An aspartate in a loop of the SUI1 domain-containing protein from Bacteroidota marks this site, forming hydrogen bonds with both a tyrosine and a serine of the starting binder, a helical miniprotein of 71 residues. All structures here are computer models, and all effects on binding are predicted from them rather than measured.

Target sequence: MSSRKEREERVGICYSTNPDFKYETLQIEKPDTLPLHRQRLRVYKDARQRKGKIVTVVEGFVGKEEDLKELGKILKVKCGVGGSVKDDLIIIQGDRVAQVEALLADMKKEDAERQ

Starting binder sequence: SEAYYAAYPIFSAFKRLVKRYLEEPDEDIARDILREIRAAIAEIEGMPPSPDRARFLEVMRAKLREALRRR

Structure prediction before any mutation:
Amino acid sequence: MSSRKEREERVGICYSTNPDFKYETLQIEKPDTLPLHRQRLRVYKDARQRKGKIVTVVEGFVGKEEDLKELGKILKVKCGVGGSVKDDLIIIQGDRVAQVEALLADMKKEDAERQ
Amino acid sequence: SEAYYAAYPIFSAFKRLVKRYLEEPDEDIARDILREIRAAIAEIEGMPPSPDRARFLEVMRAKLREALRRR
């Protein structure tokens, strides 16, 4: 780890009652990817992107970006819809919480049996 | 470490919230950030004692102090 990371971590967020307060992002290195059966994933619907559109969000992934993208790809293909991967989240178009939960449960069971 | 794997989603969620604030500053989001710092401290305090837990607590407590600092 470099001094640049330590410098960035020193930069903080000043609270809302101070009008000169500045916010900066926290730098976090992505950990090695946990086996899927050890992931504690939460699945929920979100309508934050208004226009009547609903998405299903998968949150709580621990691992590298490429592995997150691969999981997202599998879920998109199996659901037959579009989606994206961003900020440690997988986003699937539509209200598919039950479908995504079932897919993840099956994949976790298969992963555990291989371990 | 086990503490790092347990804390990572906490830091990731916090980072997402700060990113939202930077994209569109808002007093409600700033209040949410303060609430999330406090929630993160509480969750990390519930972890088994370890050097990583202590370090993560110091990081979040420092963020809380900065968030409450007056100019």

That aspartate is target Asp88, and its partners are Tyr8 and Ser12 on binder helix 1. The same helix meets the target's acidic Glu59 and Asp87, along with a target loop bearing the nonpolar Leu26, Ile28 and Pro31. Each trial makes substitutions in the working design, the best binder so far, and is compared with it.

## Trial 1

Pro48Arg + Lys63His is predicted to be tolerated, without gain, and is not kept. On binder helix 3, Lys63 only grazes target Leu26, whereas histidine rests against it and hydrogen-bonds to target Tyr15. Binder loop position 48 has no lasting contact either way. The pose shifts, trading some packing for other packing, which may offset the new bond.

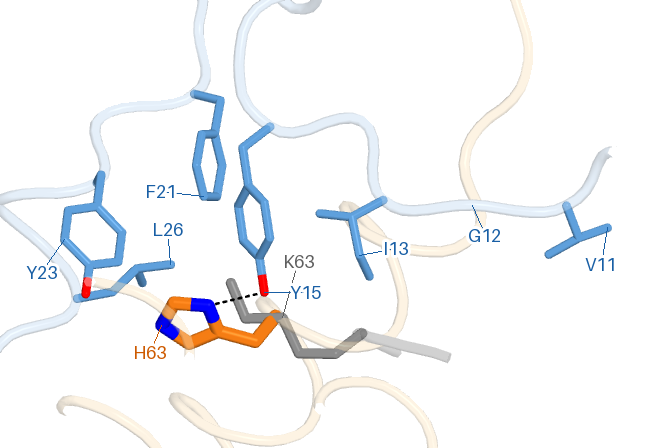
Lys63His near target Tyr15, Phe21 and Leu26, with the old side chain in gray, the new one in orange and target residues in blue. Throughout, dashed lines are the polar contacts of just the one model drawn; a bond that most other predictions lack is treated as absent in the text.

## Trial 2

Ser12Lys + Arg16Lys is computed to be strongly unfavorable. Binder Ser12 bonds to target Asp88, while binder Arg16 forms a salt bridge with target Glu59 and a hydrogen bond to the target Asp87 backbone. The variant cannot be placed reliably. Lysine may be too long for the first position and lack arginine's spread of hydrogen-bond donors at the second.

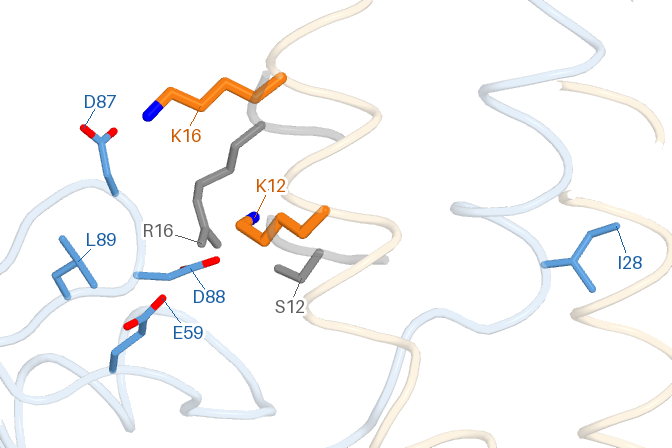
Ser12Lys + Arg16Lys with target Glu59, Asp87, Asp88 and Leu89.

## Trial 3

Ser12Gln + Leu22Ala underperforms in silico. It lengthens the binder side chain facing target Asp88 and trims the leucine that lies against target Tyr23. With no dependable pose for the variant, crowding and lost packing both remain possible causes.

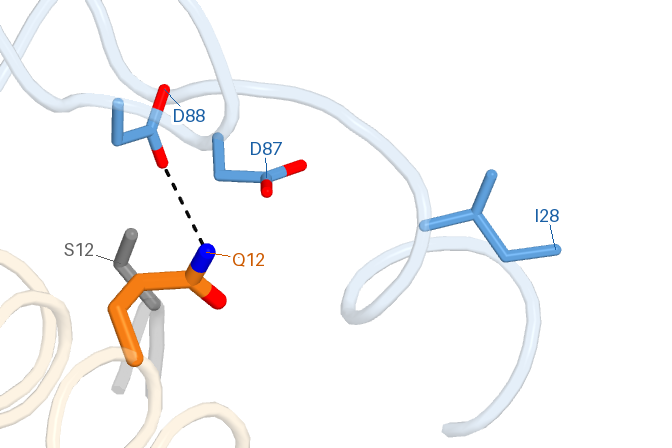
Ser12Gln beside target Ile28, Asp87 and Asp88.

## Trial 4

Ala13Lys + Glu66Tyr is computed to be neutral, so the working design stands. Binder position 13 only brushes target Glu59 in either form, and no salt bridge develops. Tyrosine on helix 3 turns a faint contact with target Phe21 into packing against both that ring and target Tyr15. However, the binder moves and its Tyr21 leaves target Tyr23, perhaps cancelling the gain.

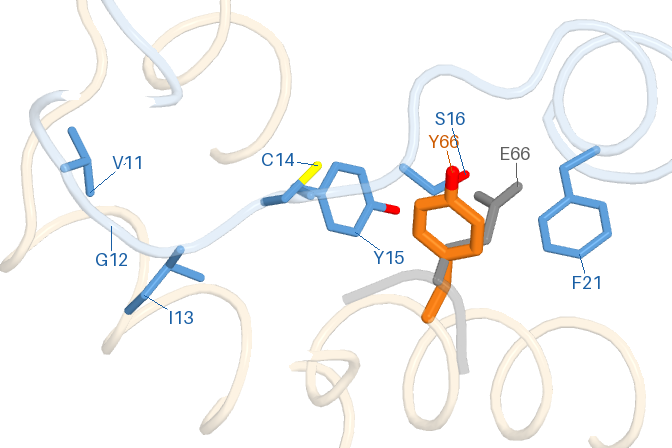
Glu66Tyr near target Tyr15, Ser16 and Phe21.

## Trial 5

Lys15Arg + Arg69Leu is predicted to be damaging. Binder Lys15 and Arg69 make marginal contact with target Leu26 and Asn18, respectively, and neither replacement finds a steady partner. Such small losses explain little. The accompanying shift, which takes binder Phe11 off target Leu26, may matter more.

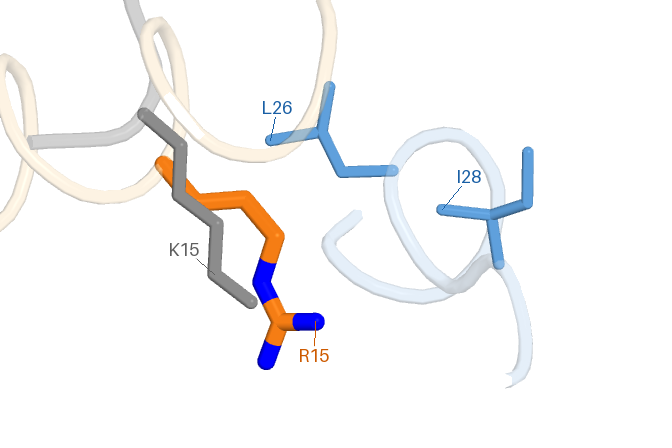
Lys15Arg with target Leu26 and Ile28.

## Trial 6

Pro9Phe + Phe14Ile underperforms by a wide margin in silico. In the working design, Pro9 sits against target Val62 and Phe14 against target Leu26. The variant has no trustworthy placement, so overfilling at position 9 and loss of aromatic surface at 14 are only conjectures.

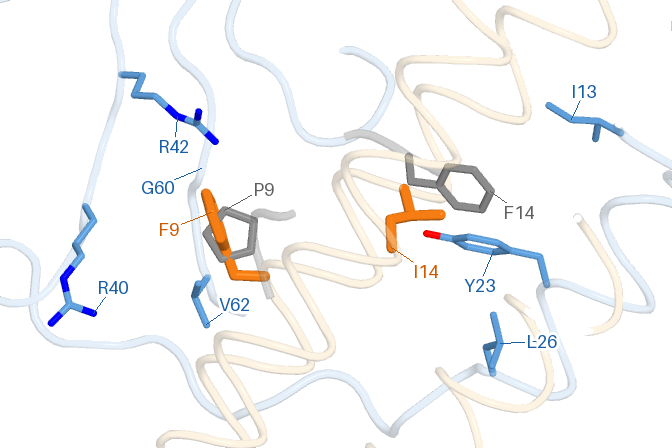
Pro9Phe + Phe14Ile with target Leu26, Gly60 and Val62.

## Trial 7

Phe11Tyr + Lys63His greatly outperforms the starting binder in silico and becomes the working design. Binder Phe11 lies against target Leu26 and Ile28; tyrosine keeps the Ile28 packing and adds a hydrogen bond to that residue's backbone. In the shifted pose, binder His63 bonds to target Tyr15 and the Leu26 backbone, and nestles among target Tyr15, Phe21 and Tyr23.

Rings with polar groups plausibly suit a loop that offers both nonpolar side chains and available backbone. His63 brings no gain with its partner in trial 1, which suggests that Tyr11 matters, alone or in cooperation with it.

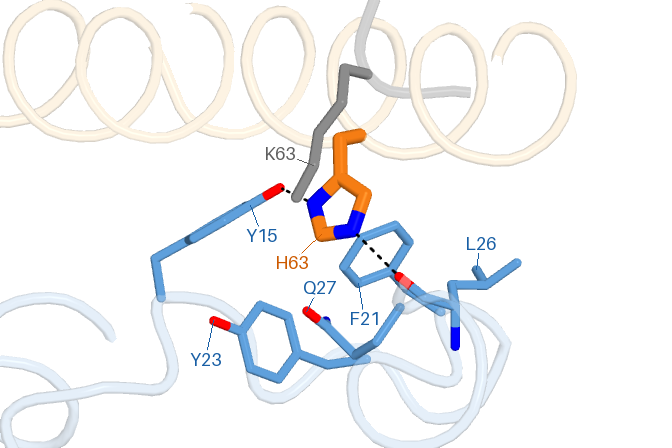
Lys63His among target Tyr15, Phe21, Tyr23 and Leu26, with the old binder laid onto the new pose.

## Trial 8

Tyr8His + Arg16Lys is predicted to be severely damaging. Binder Tyr8 spans target Ile28, Lys30 and Pro31 while bonding to target Asp88, a reach that histidine probably cannot match. Lysine keeps the charge at position 16 but may not engage target Glu59 and Asp87 together. No convincing pose emerges, and the two effects cannot be separated.

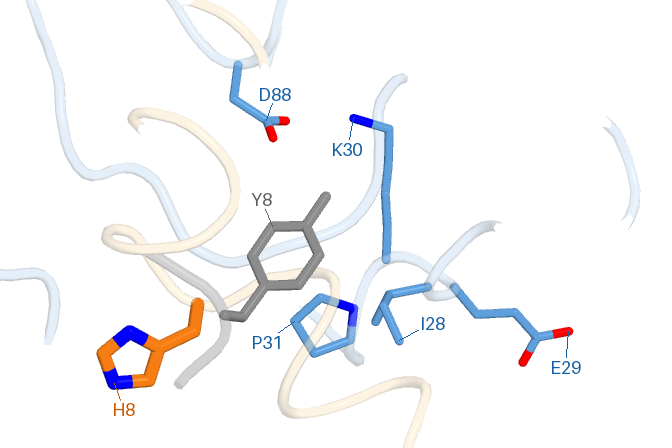
Tyr8His near target Ile28, Pro31 and Asp88, with the variant laid onto the earlier design's pose.

## Trial 9

Tyr11Gln + Lys19Arg is computed to be highly unfavorable. Glutamine loses the tyrosine's backbone hydrogen bond and only skims target Leu26 and Ile28 as the binder shifts. Arginine preserves the salt bridge from binder position 19 to target Asp87. The contacts point toward position 11, where polarity without a ring seems insufficient, though Arg19 may contribute.

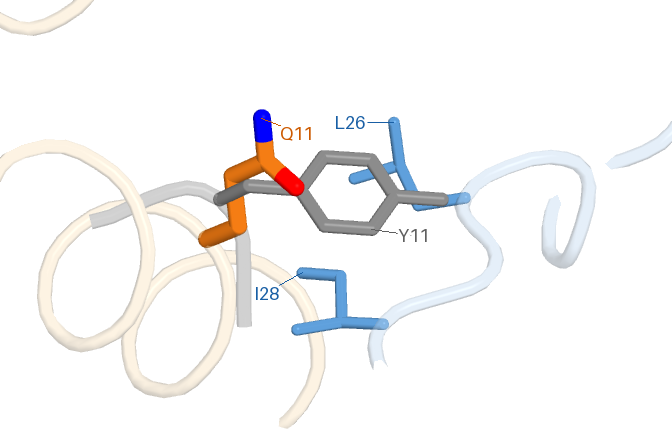
Tyr11Gln beside target Leu26 and Ile28, with the old binder laid onto the new pose.

## Trial 10

Tyr8Glu + Arg69Lys heavily underperforms the working design in silico. Binder Arg69 scarcely reaches target Ser16 and Asn18, so suspicion falls on position 8. Glutamate removes the ring that covers target Ile28 and Pro31, and would bring negative charge near target Asp88. The variant's pose is too uncertain to confirm this.

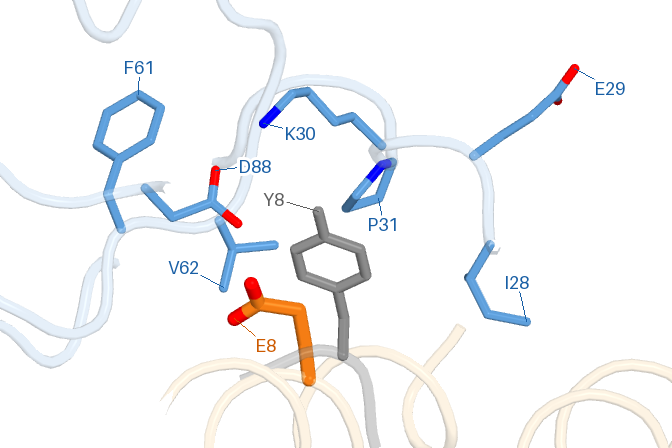
Tyr8Glu near target Lys30, Pro31 and Asp88, with the variant laid onto the earlier design's pose.

## Trial 11

Ser12Asn + Arg70Leu is computed to be unfavorable. Asparagine retains serine's hydrogen bond to target Asp88, but binder Tyr8 loses its own. On helix 3, leucine still touches target Tyr15, yet gives up arginine's bond to that backbone and its salt bridge with target Glu8. Either set of polar losses could account for the result.

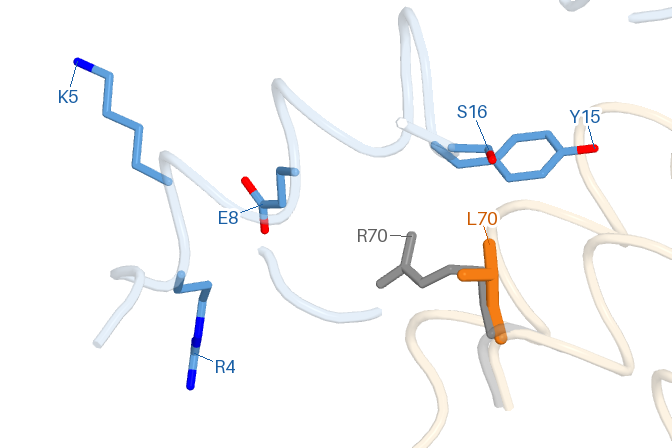
Arg70Leu with target Arg4, Glu8, Tyr15 and Ser16.

## Trial 12

Pro9Val + Pro48Arg is predicted to be advantageous, and both substitutions enter the working design. Binder position 9 moves its packing from target Val62 to Gly60, while position 48 still has no steady partner. Binder Tyr4 loses its hold on target Ile28, Glu29 and Pro31, so the contacts alone do not explain the gain. Removing proline may ease helix 1, but neither substitution is tested alone.

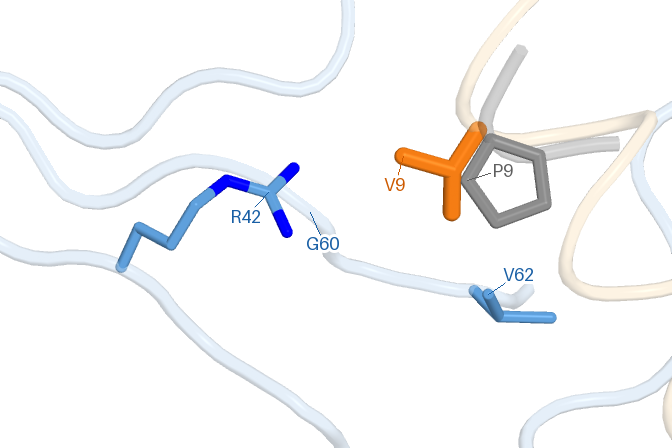
Pro9Val near target Arg42, Gly60 and Val62.

## Trial 13

Tyr11Phe + His63Lys is computed to be very unfavorable. At this stage binder Tyr11 hydrogen-bonds to target Gln27 and the Ile28 backbone, while binder His63 bonds to the target Leu26 backbone and leans on target Phe21. Restoring the starting residues leaves no well-defined complex, which supports the value of the pair from trial 7.

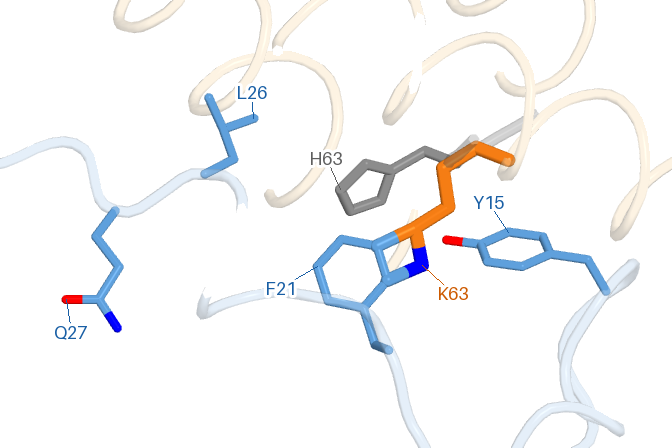
His63Lys with target Tyr15, Phe21, Leu26 and Gln27.

## Trial 14

Lys19Arg + Arg20Ile underperforms sharply in silico. Binder position 19 keeps its salt bridge to target Asp87 and stays near target Lys86. Isoleucine removes a positive charge close to target Arg48, seemingly a relief, but makes no steady contact. These local changes do not explain the drop; the pose shift, in which binder Tyr8 loses its bond to target Asp88, might.

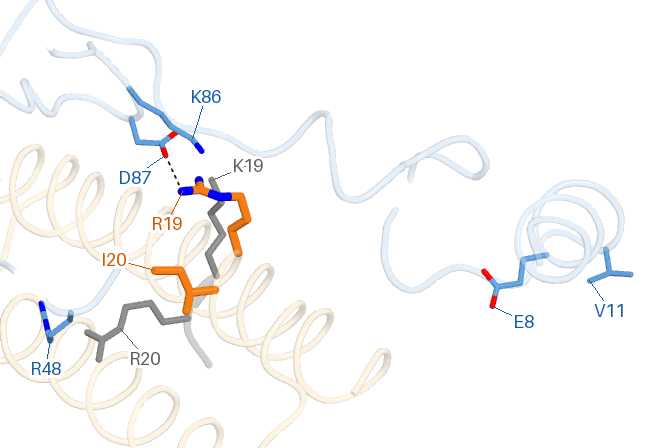
Lys19Arg + Arg20Ile near target Arg48, Lys86 and Asp87.

## Trial 15

Tyr5His + Arg70Glu is predicted to be tolerated but no better, and is not carried forward. Histidine maintains the tyrosine's packing against target Leu34 and Val62. Glutamate exchanges contact with target Tyr15 for Ser16 and Thr17, hydrogen-bonding to the latter, and binder His63 regains bonds to target Tyr15. Extra hydrogen bonds bring no net advantage here, possibly because they replace bonds to water.

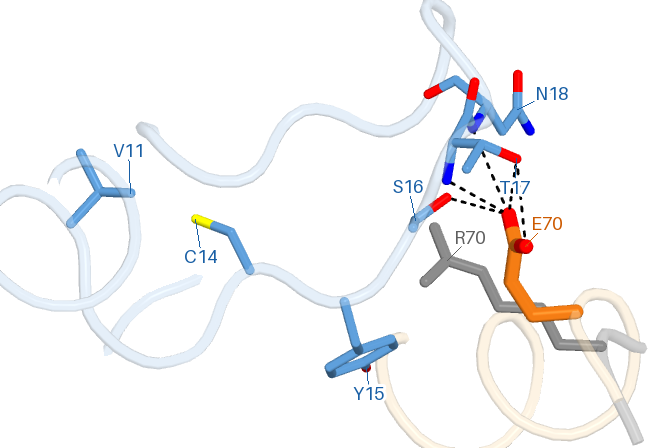
Arg70Glu beside target Tyr15, Ser16 and Thr17.

## Trial 16

Arg16Gly + Ala62Ile is predicted to be highly damaging. Glycine deletes the side chain that engages target Glu59, Asp87 and Leu89, and may loosen helix 1. Isoleucine adds bulk on helix 3 where alanine just reaches target Phe21 and Leu26. The variant lacks a reliable pose, and either change could be responsible.

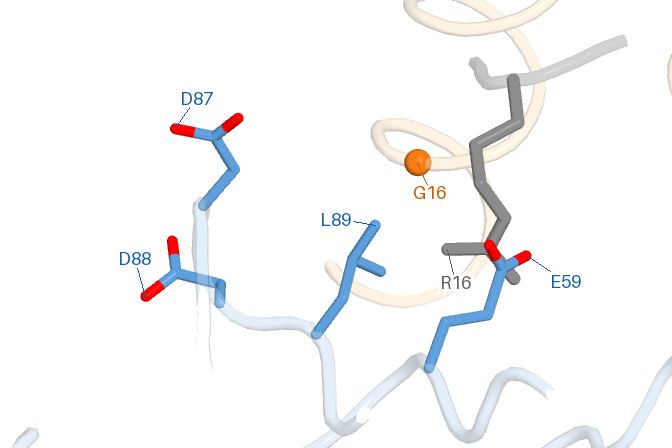
Arg16Gly with target Glu59, Asp87, Asp88 and Leu89.

## Trial 17

Tyr8Ser + His63Gln is computed to be strongly unfavorable. Of the tyrosine's target partners, serine keeps only Pro31. Glutamine touches target Leu26 but lacks histidine's backbone bond and its packing with target Phe21. As the pose shifts, binder Tyr11 also loses its bond to target Ile28. Binder Tyr4 regains its loop contacts, apparently without compensating.

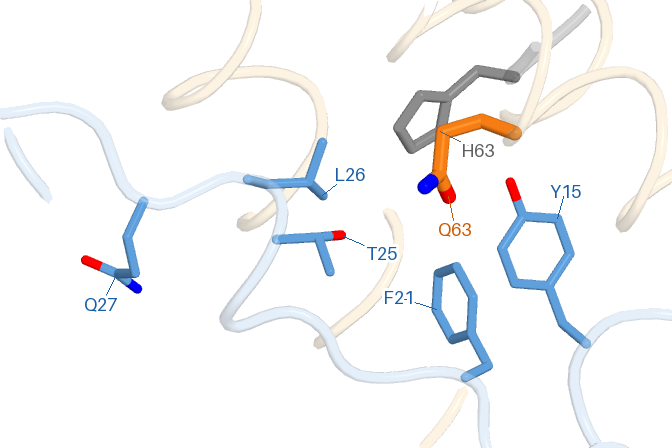
His63Gln near target Tyr15, Phe21 and Leu26.

## Trial 18

Phe56Met + Ala62Val greatly underperforms in silico. On helix 3, methionine still meets target Ile28, and valine makes fuller contact than alanine with target Phe21 and Leu26. Yet the binder moves, and its His63 loses the bond to the target Leu26 backbone. Added bulk next to the histidine may displace it, though losing the rigid Phe56 ring could also matter.

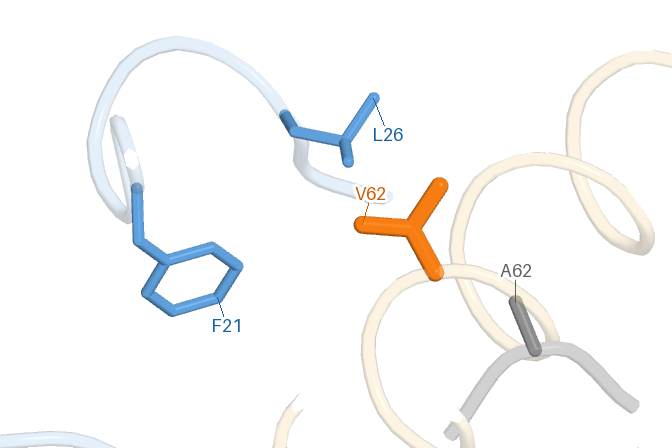
Ala62Val beside target Phe21 and Leu26.

## Trial 19

Arg16Lys + Val59Met is predicted to be severely damaging. Binder Val59 fits against target Leu26, Gln27 and Ile28, where a longer methionine may not find room. Lysine again replaces the arginine that links target Glu59 and Asp87. No credible placement is found, as in every trial that replaces Arg16, although each of those carries a second substitution.

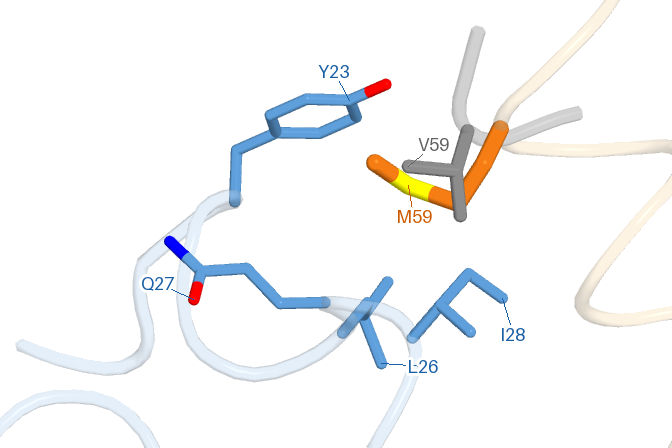
Val59Met with target Tyr23, Leu26, Gln27 and Ile28.

## The final design

The best design is that of trial 12, carrying Pro9Val + Phe11Tyr + Pro48Arg + Lys63His. It far outperforms the starting binder in silico, and its interface is predicted with confidence.

Final binder sequence: SEAYYAAYVIYSAFKRLVKRYLEEPDEDIARDILREIRAAIAEIEGMRPSPDRARFLEVMRAHLREALRRR

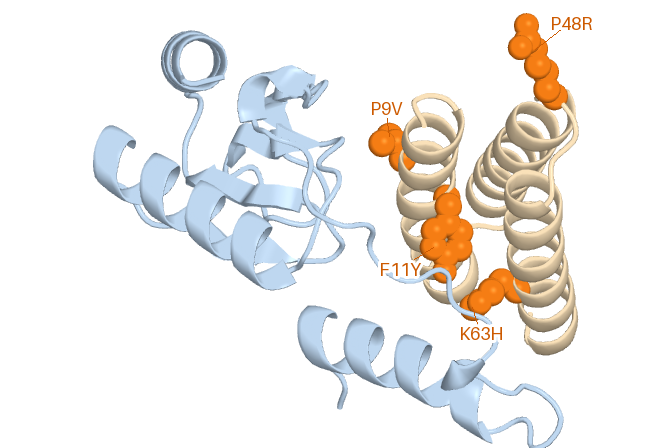
The whole final complex, with the target in pale blue, the binder in pale orange and side chains that differ from the start as orange spheres.

## What this target wants from a binder

The predictions favor a binder that holds the target loop around Leu26 and Ile28 through both packing and backbone hydrogen bonds. Binder Tyr11 and His63 do this with polar rings, supported by the nonpolar Phe56 and Val59. At the target's acidic patch of Glu59, Asp87 and Asp88, the favored binder residues are a long aromatic donor at 8 (tyrosine), a small hydroxyl at 12 (serine) and arginine at 16, with Lys19 adding a salt bridge. Valine appears to suit binder position 9, while positions 5, 13, 66 and 70 can accept some change.

Because substitutions come in pairs, these individual preferences are inferences. With that caution, the predictions argue against shrinking binder Tyr8 or Tyr11, enlarging binder Ser12, Val59 or Ala62, and treating lysine and arginine as interchangeable at the acidic patch. They also disfavor new packing that costs a hydrogen bond to the backbone of target Leu26 or Ile28.